An arginine near the N-terminus of the target, a glyoxalase/bleomycin resistance protein/dioxygenase superfamily protein, places a positive charge beside a strand surface rich in valine and methionine. The binder directed at this site is a nanobody. All structures and binding outcomes described here come from computation, and none has been measured.

Target sequence: MTIRRVVPDIRCDDLDGSRRFYGLLGFVEVMNLGWVTTLASPSNPTAQLTLMGEDATAAVHPDMSIEVDDVDAVYATVVAAGAEIVHPLQDEEWGVRRFFVRDPNGQVVNVVGHL

Starting nanobody: QVQLQESGGGLVQAGGSLRLSCAASERISSLYAVGWFRQGPGKEREFAAAILIKVGFTYYADSVKGRFTISRDNDKNTVYLQMNSLKPDDTAVYYCAAEKKPSLWVQVEAYDYDYWGQGTQVTVSS

Here is the predicted structure of the unmutated complex.
């Protein structure tokens, strides 16, 4: 089981304004699905973040995404440990399999893999 | 199934240039990303350069920035790696890699790519 990357998820009421703000810091847009936009640094492309508007498929907003090679194995592990699942393990129409889990501090973690 | 074929490798003296080509079996406009990885003697395969096909965003490993340029020609269905100011440390088998599936995030690791060519040898003599 491998963690592939960790990406901050920024809740945005104004996606265009947020995109402009992070542009001042040197980020550029590399992906846009409408409600979600990924920005990355051209000088260090692993430095990236996700701007998120309203996700019609989820009741809560994640604070960070952790991409893993085996989402189902991580799910089984965290469920066995009694962690609070706040979005069920499922495939999403934009091509990921994910679940959300709450950490001990109340942060919401999107555990995700690409299909 | 995407098939990739590299060409353009060879022997070159330090300071020289080579251009590698990667021909794809389907239109590169249908691909999400195309990249180049390399594996030097006794080393693990490492990322060199990639392009996100739709938006044209290019990105490079630190070790090749300023010397290598990735580009594409949609009409010829080909991605290129122009390698300038070559050093002996650039000696490696160079692999073209591609991914069809969109990704939320920038892909710089070998496991991010599903399709691979067989590689072309680049040897830089001192």

Numbering is sequential along each chain and follows no antibody scheme. In the starting model, CDR3 makes most of the contacts. Its W105 lies among target residues R5, V7, T38, Q48, S65, E67, V112 and H114 and hydrogen-bonds to T50, while its D112 forms a salt bridge with the target's R5. In CDR2, F57 covers the target's V28, V30 and P42. Each candidate is built on the current lead, the best design so far, and compared with it. All mutations are in the nanobody.

For predicted binding to the target, Q107G in CDR3 is strongly beneficial. The glutamine only grazes the target's R5, as does the glycine, and packing of nanobody K101 on target L115 and of nanobody V106 on target Q48 is lost. The contacts do not explain the gain, although glycine may permit a more favorable loop conformation. This candidate becomes the current lead.

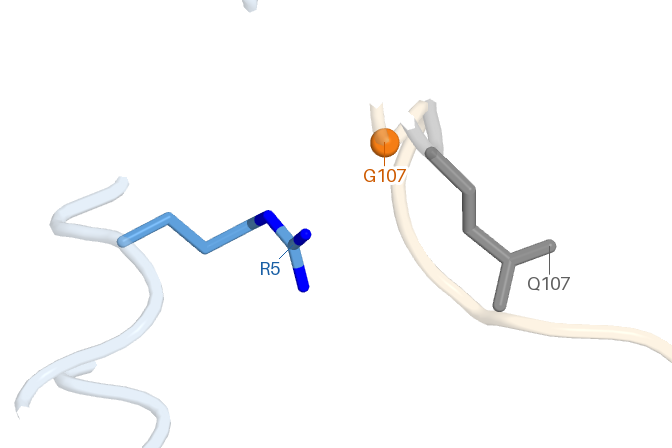
Q107G beside target R5, with the old side chain in gray, the new one in orange and target residues in blue. Dashes in these pictures mark polar contacts in a single prediction; some don't hold up in repeat predictions, and the text doesn't count them.

Relative to the current lead, W105L is predicted to bind far worse. The tryptophan's broad contact, extending from the target's R5 and V7 to H114, is replaced by a smaller side chain that cannot hydrogen-bond to T50. The complex cannot be modelled with confidence, and tryptophan is retained.

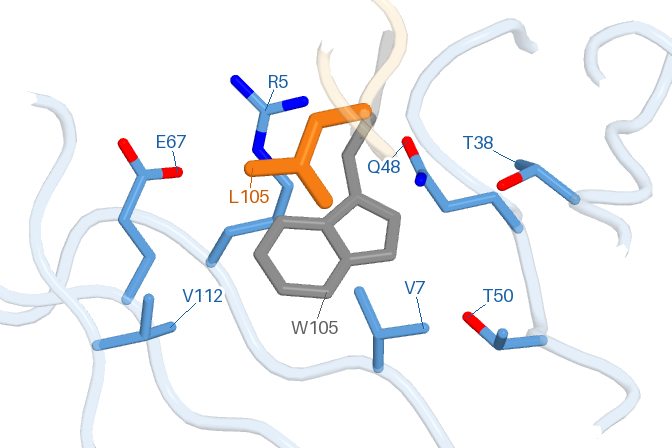
W105L among target R5, V7, T38, Q48, T50, E67 and V112.

For G107H, computed binding is much lower. Histidine, like glycine, hardly reaches the target's R5, but nanobody L104 loses its contact with target M31, and nanobody D112 comes near the like charge of target E67. Since glutamine also fares worse than glycine, the position appears to need small size or backbone freedom. G107 stays.

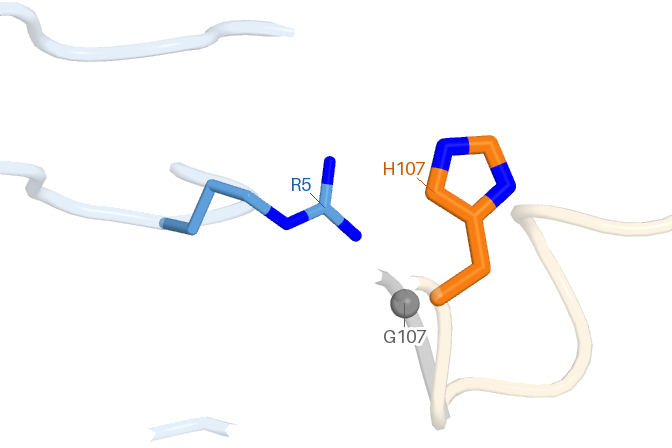
G107H beside target R5.

V106Y, also in CDR3, is detrimental to predicted binding. Valine rests against the target's V30 and P45, whereas tyrosine keeps only the backbone hydrogen bond to Q48. Nanobody V108 also leaves target T46. The ring is probably too large to sit where valine does, and the mutation is discarded.

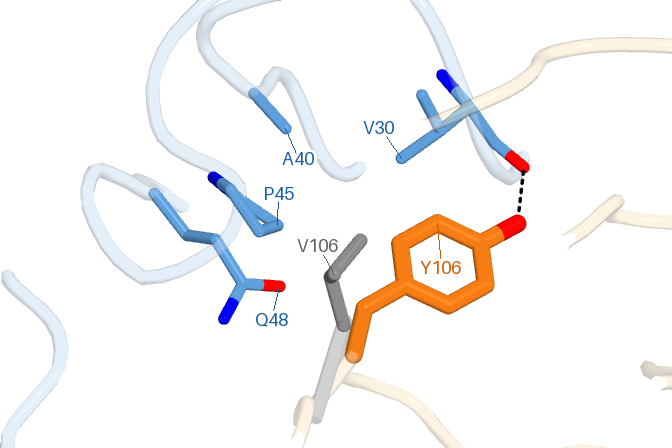
V106Y with target V30, A40, P45 and Q48.

Compared with the current lead, W105R is expected to bind much more weakly. Arginine forms a salt bridge with the target's E67 and a hydrogen bond to H114, but it approaches the positive R5 and gives up much of the tryptophan's packing, including that on V7. Hydrogen bonds from nanobody S103 and L104 to target H114 also disappear. Repulsion and lost nonpolar contact plausibly outweigh the new ion pair, and the lead is unchanged.

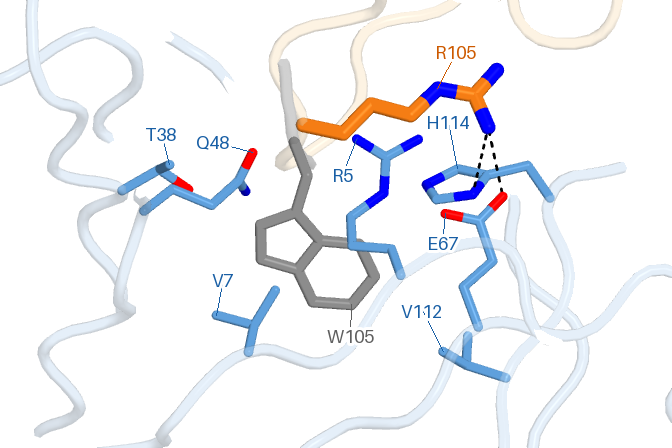
W105R among target R5, V7, E67, V112 and H114.

For Y59V+L104I, modelled binding is far lower. In CDR2, valine still contacts the target's P45, as tyrosine does. In CDR3, isoleucine preserves the backbone hydrogen bonds and the contact with target M31, but loses leucine's packing on V96 and H114. Branching near the backbone may fit poorly here, although the two mutations cannot be judged separately. Neither is kept.

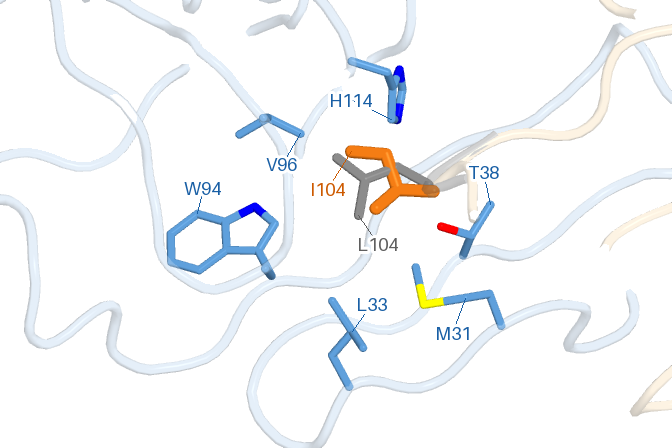
L104I with target M31, T38, V96 and H114.

The CDR3 mutation E99R is predicted to be beneficial. Glutamate has no persistent contact with the target, and arginine reaches only the edge of the target's H114. So light a contact explains little, and the charge reversal may act through broader electrostatics or loop shape. R99 joins G107 in the current lead.

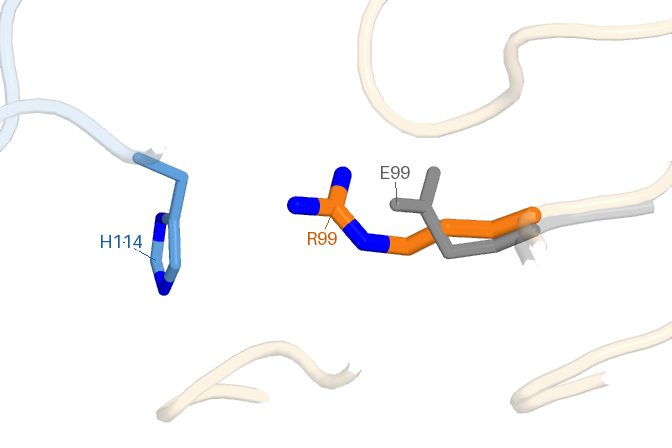
E99R near target H114.

Relative to this new lead, W105L is again predicted to bind far worse. The tryptophan's extensive packing and its hydrogen bond to the target's T50 are removed, and no reliable binding arrangement emerges. R99 evidently does not compensate, so the candidate is set aside.

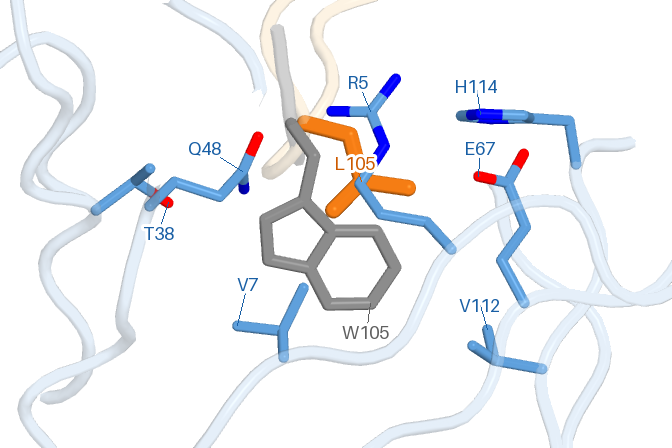
W105L among target R5, V7, T38, Q48, E67, V112 and H114.

For W105L+V108F, predicted binding is higher. Leucine keeps only part of the tryptophan's site, the target's R5, V7 and S65, while phenylalanine lies against target P45 in place of valine's contact with T46. The interface also rearranges: nanobody Y32 hydrogen-bonds to the backbone of target V30, and nanobody R99 and P102 pack on target H114 and M31, respectively. Some contacts go, including the hydrogen bond from framework K65 to target S43.

Because W105L alone is unfavorable on the same lead, F108 appears to support an arrangement in which leucine suffices. V108F is not tested alone, so whether leucine adds anything is unknown. Both mutations enter the current lead.

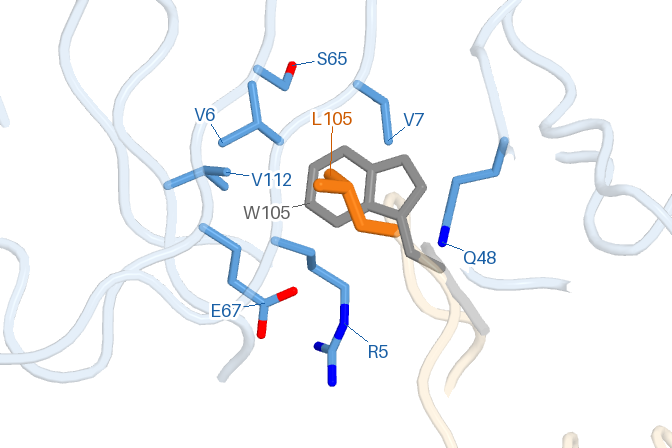
W105L with target R5, V6, V7, Q48 and S65.

For computed binding, L52F in CDR2 is detrimental. Leucine sits against the target's V30, but the larger phenylalanine makes only marginal contact there, which suggests a poorer fit of shape. Nanobody V55 gains a contact with target E29, apparently too little to compensate, and L52 remains.

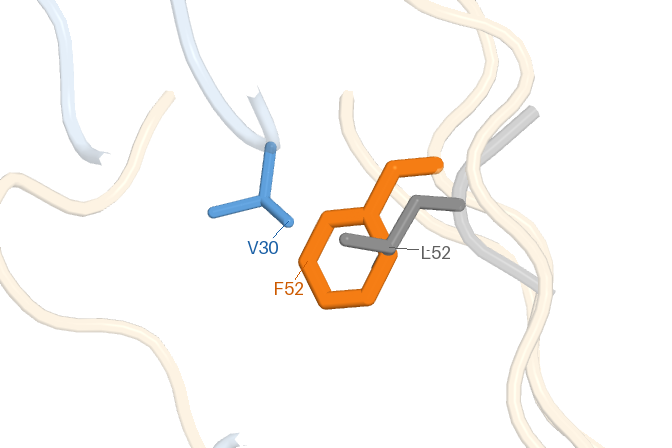
L52F beside target V30.

Against the current lead, the CDR3 mutation Y111I is expected to bind far worse. Tyrosine lies along the target's R4, which isoleucine scarcely reaches. Nanobody L104 also loses target M52, although it and L105 gain backbone hydrogen bonds to target H114. A flat ring probably suits the arginine better than a branched aliphatic group does, and tyrosine is kept.

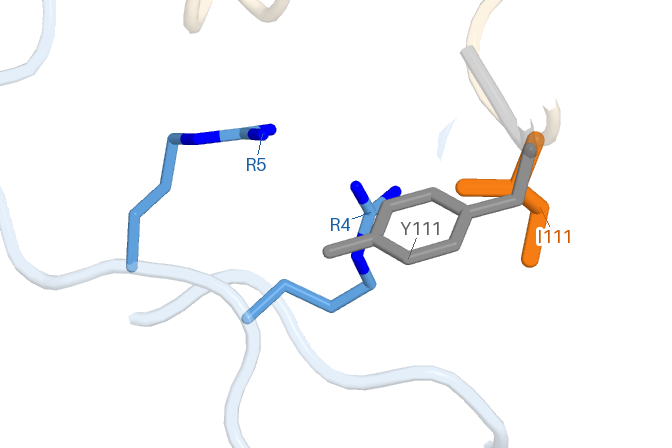
Y111I beside target R4 and R5.

For L104N+D112E, predicted binding is much lower. In the lead, L104 is surrounded by the target's V36, T50, M52 and W94, and D112 pairs with target R5. The candidate puts a polar amide in the largely nonpolar site and lengthens the acid, and its placement on the target becomes uncertain. Either change could be responsible, and neither is carried forward.

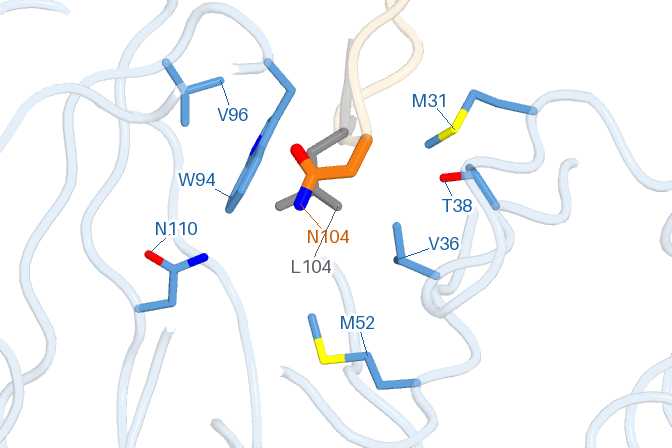
L104N with target M31, V36, T38, M52 and W94.

Y32R in CDR1 is strongly detrimental in the model. Tyrosine hydrogen-bonds to the backbone of the target's V30 and packs against M31, whereas arginine makes no lasting contact. Nanobody P102 also loses target M31 and L33, while nanobody K101 gains contact with target L115. The ring may help seat CDR3 on this nonpolar patch, and Y32 is retained.

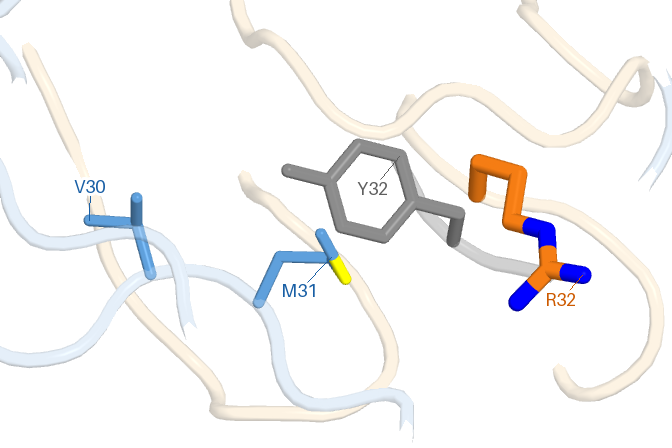
Y32R beside target V30 and M31.

Relative to the current lead, F57L+P102V is predicted to bind worse. Phenylalanine spans the target's V28, V30, P42 and P45, but leucine merely brushes the two valines. In CDR3, V102 keeps proline's contact with target M31 and loses L33. Nanobody Y59 gains contacts with the target's S41–S43 loop, while nanobody Y32 loses its hold on target V30 and M31. Reduced nonpolar coverage is a likely cause, though it cannot be assigned to one mutation, and both are dropped.

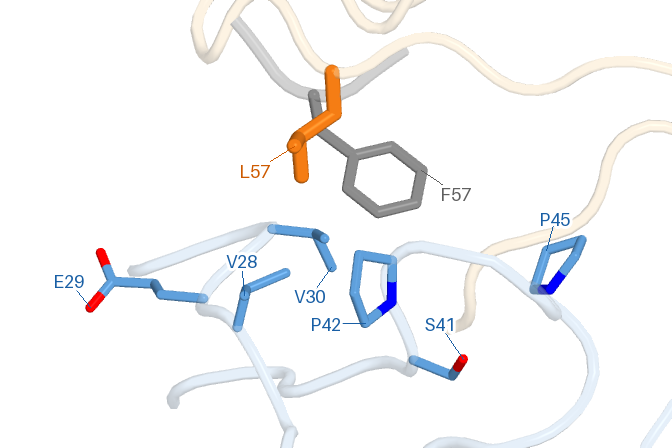
F57L with target V28, V30, P42 and P45.

For Y111F, computed binding is essentially steady. Phenylalanine packs against the target's R4 as tyrosine does, and nanobody L104 gains a backbone hydrogen bond to target H114. Taken with Y111I, this suggests that the ring matters and the hydroxyl is dispensable. The lead keeps its tyrosine.

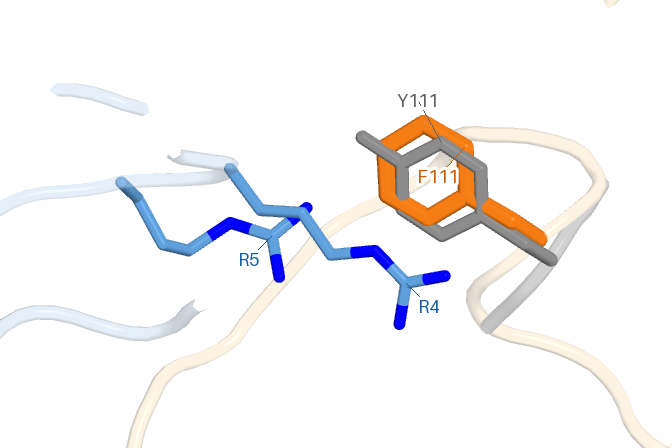
Y111F beside target R4 and R5.

L104V is detrimental to predicted binding. Valine keeps the backbone hydrogen bond to the target's T38 and adds one to H114, but it packs only on M31, losing leucine's contacts with V36, T50, M52 and W94. Nanobody P102 loses target M31 as well. Valine seems too short, or branched too near the backbone, to fill the site, so leucine stays.

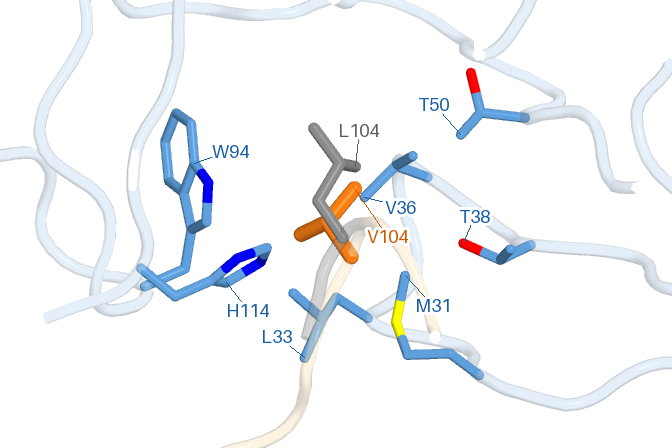
L104V with target M31, V36, T38, T50 and W94.

Compared with the current lead, F57D is expected to bind far worse. It puts a small, charged group where the ring covers the target's V28, V30, P42 and P45, and the complex is no longer confidently modelled. These side chains offer a carboxylate no partner to offset the loss of water, which probably explains the result. F57 is retained.

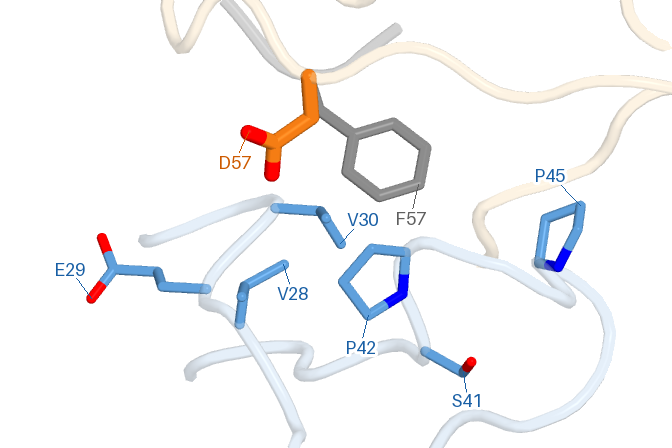
F57D with target V28, E29, V30, P42 and P45.

The best design overall carries E99R+W105L+Q107G+V108F. It is predicted to bind far better than the starting nanobody, and its interface is modelled with confidence.

Final nanobody: QVQLQESGGGLVQAGGSLRLSCAASERISSLYAVGWFRQGPGKEREFAAAILIKVGFTYYADSVKGRFTISRDNDKNTVYLQMNSLKPDDTAVYYCAARKKPSLLVGFEAYDYDYWGQGTQVTVSS

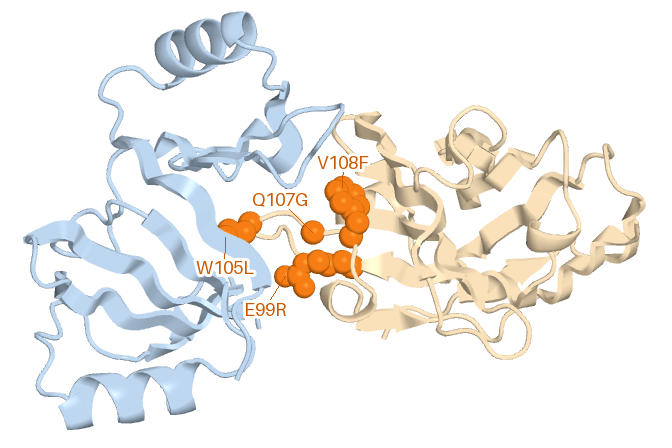
The final complex, with the target in pale blue, the nanobody in pale orange and side chains that differ from the start as orange spheres.

For this target, the predictions favor well-fitted nonpolar contacts spread over all three CDRs. Aromatic rings are preferred at nanobody position 57, over the target's valines and prolines, at position 32, against target V30 and M31, and at position 111, where tyrosine or phenylalanine serves against target R4. Leucine suits position 104, among target V36, M52 and W94, and position 52, beside target V30, while compact valine suits position 106. Nanobody positions 105 and 108 are best chosen together, since leucine at 105 is favored only in the company of phenylalanine at 108. The models also prefer glycine at 107 and arginine at 99, the latter hydrogen-bonded to target H114 in the final complex. Nanobody D112 keeps its salt bridge with target R5, although its contribution is never isolated.

The predictions disfavor charged replacements for the rings at nanobody positions 32, 57 and 105, larger side chains at 52, 106 and 107, a shorter one at 104, and loss of the ring at 111. Throughout, an added hydrogen bond or salt bridge tends to be a poor exchange for lost packing.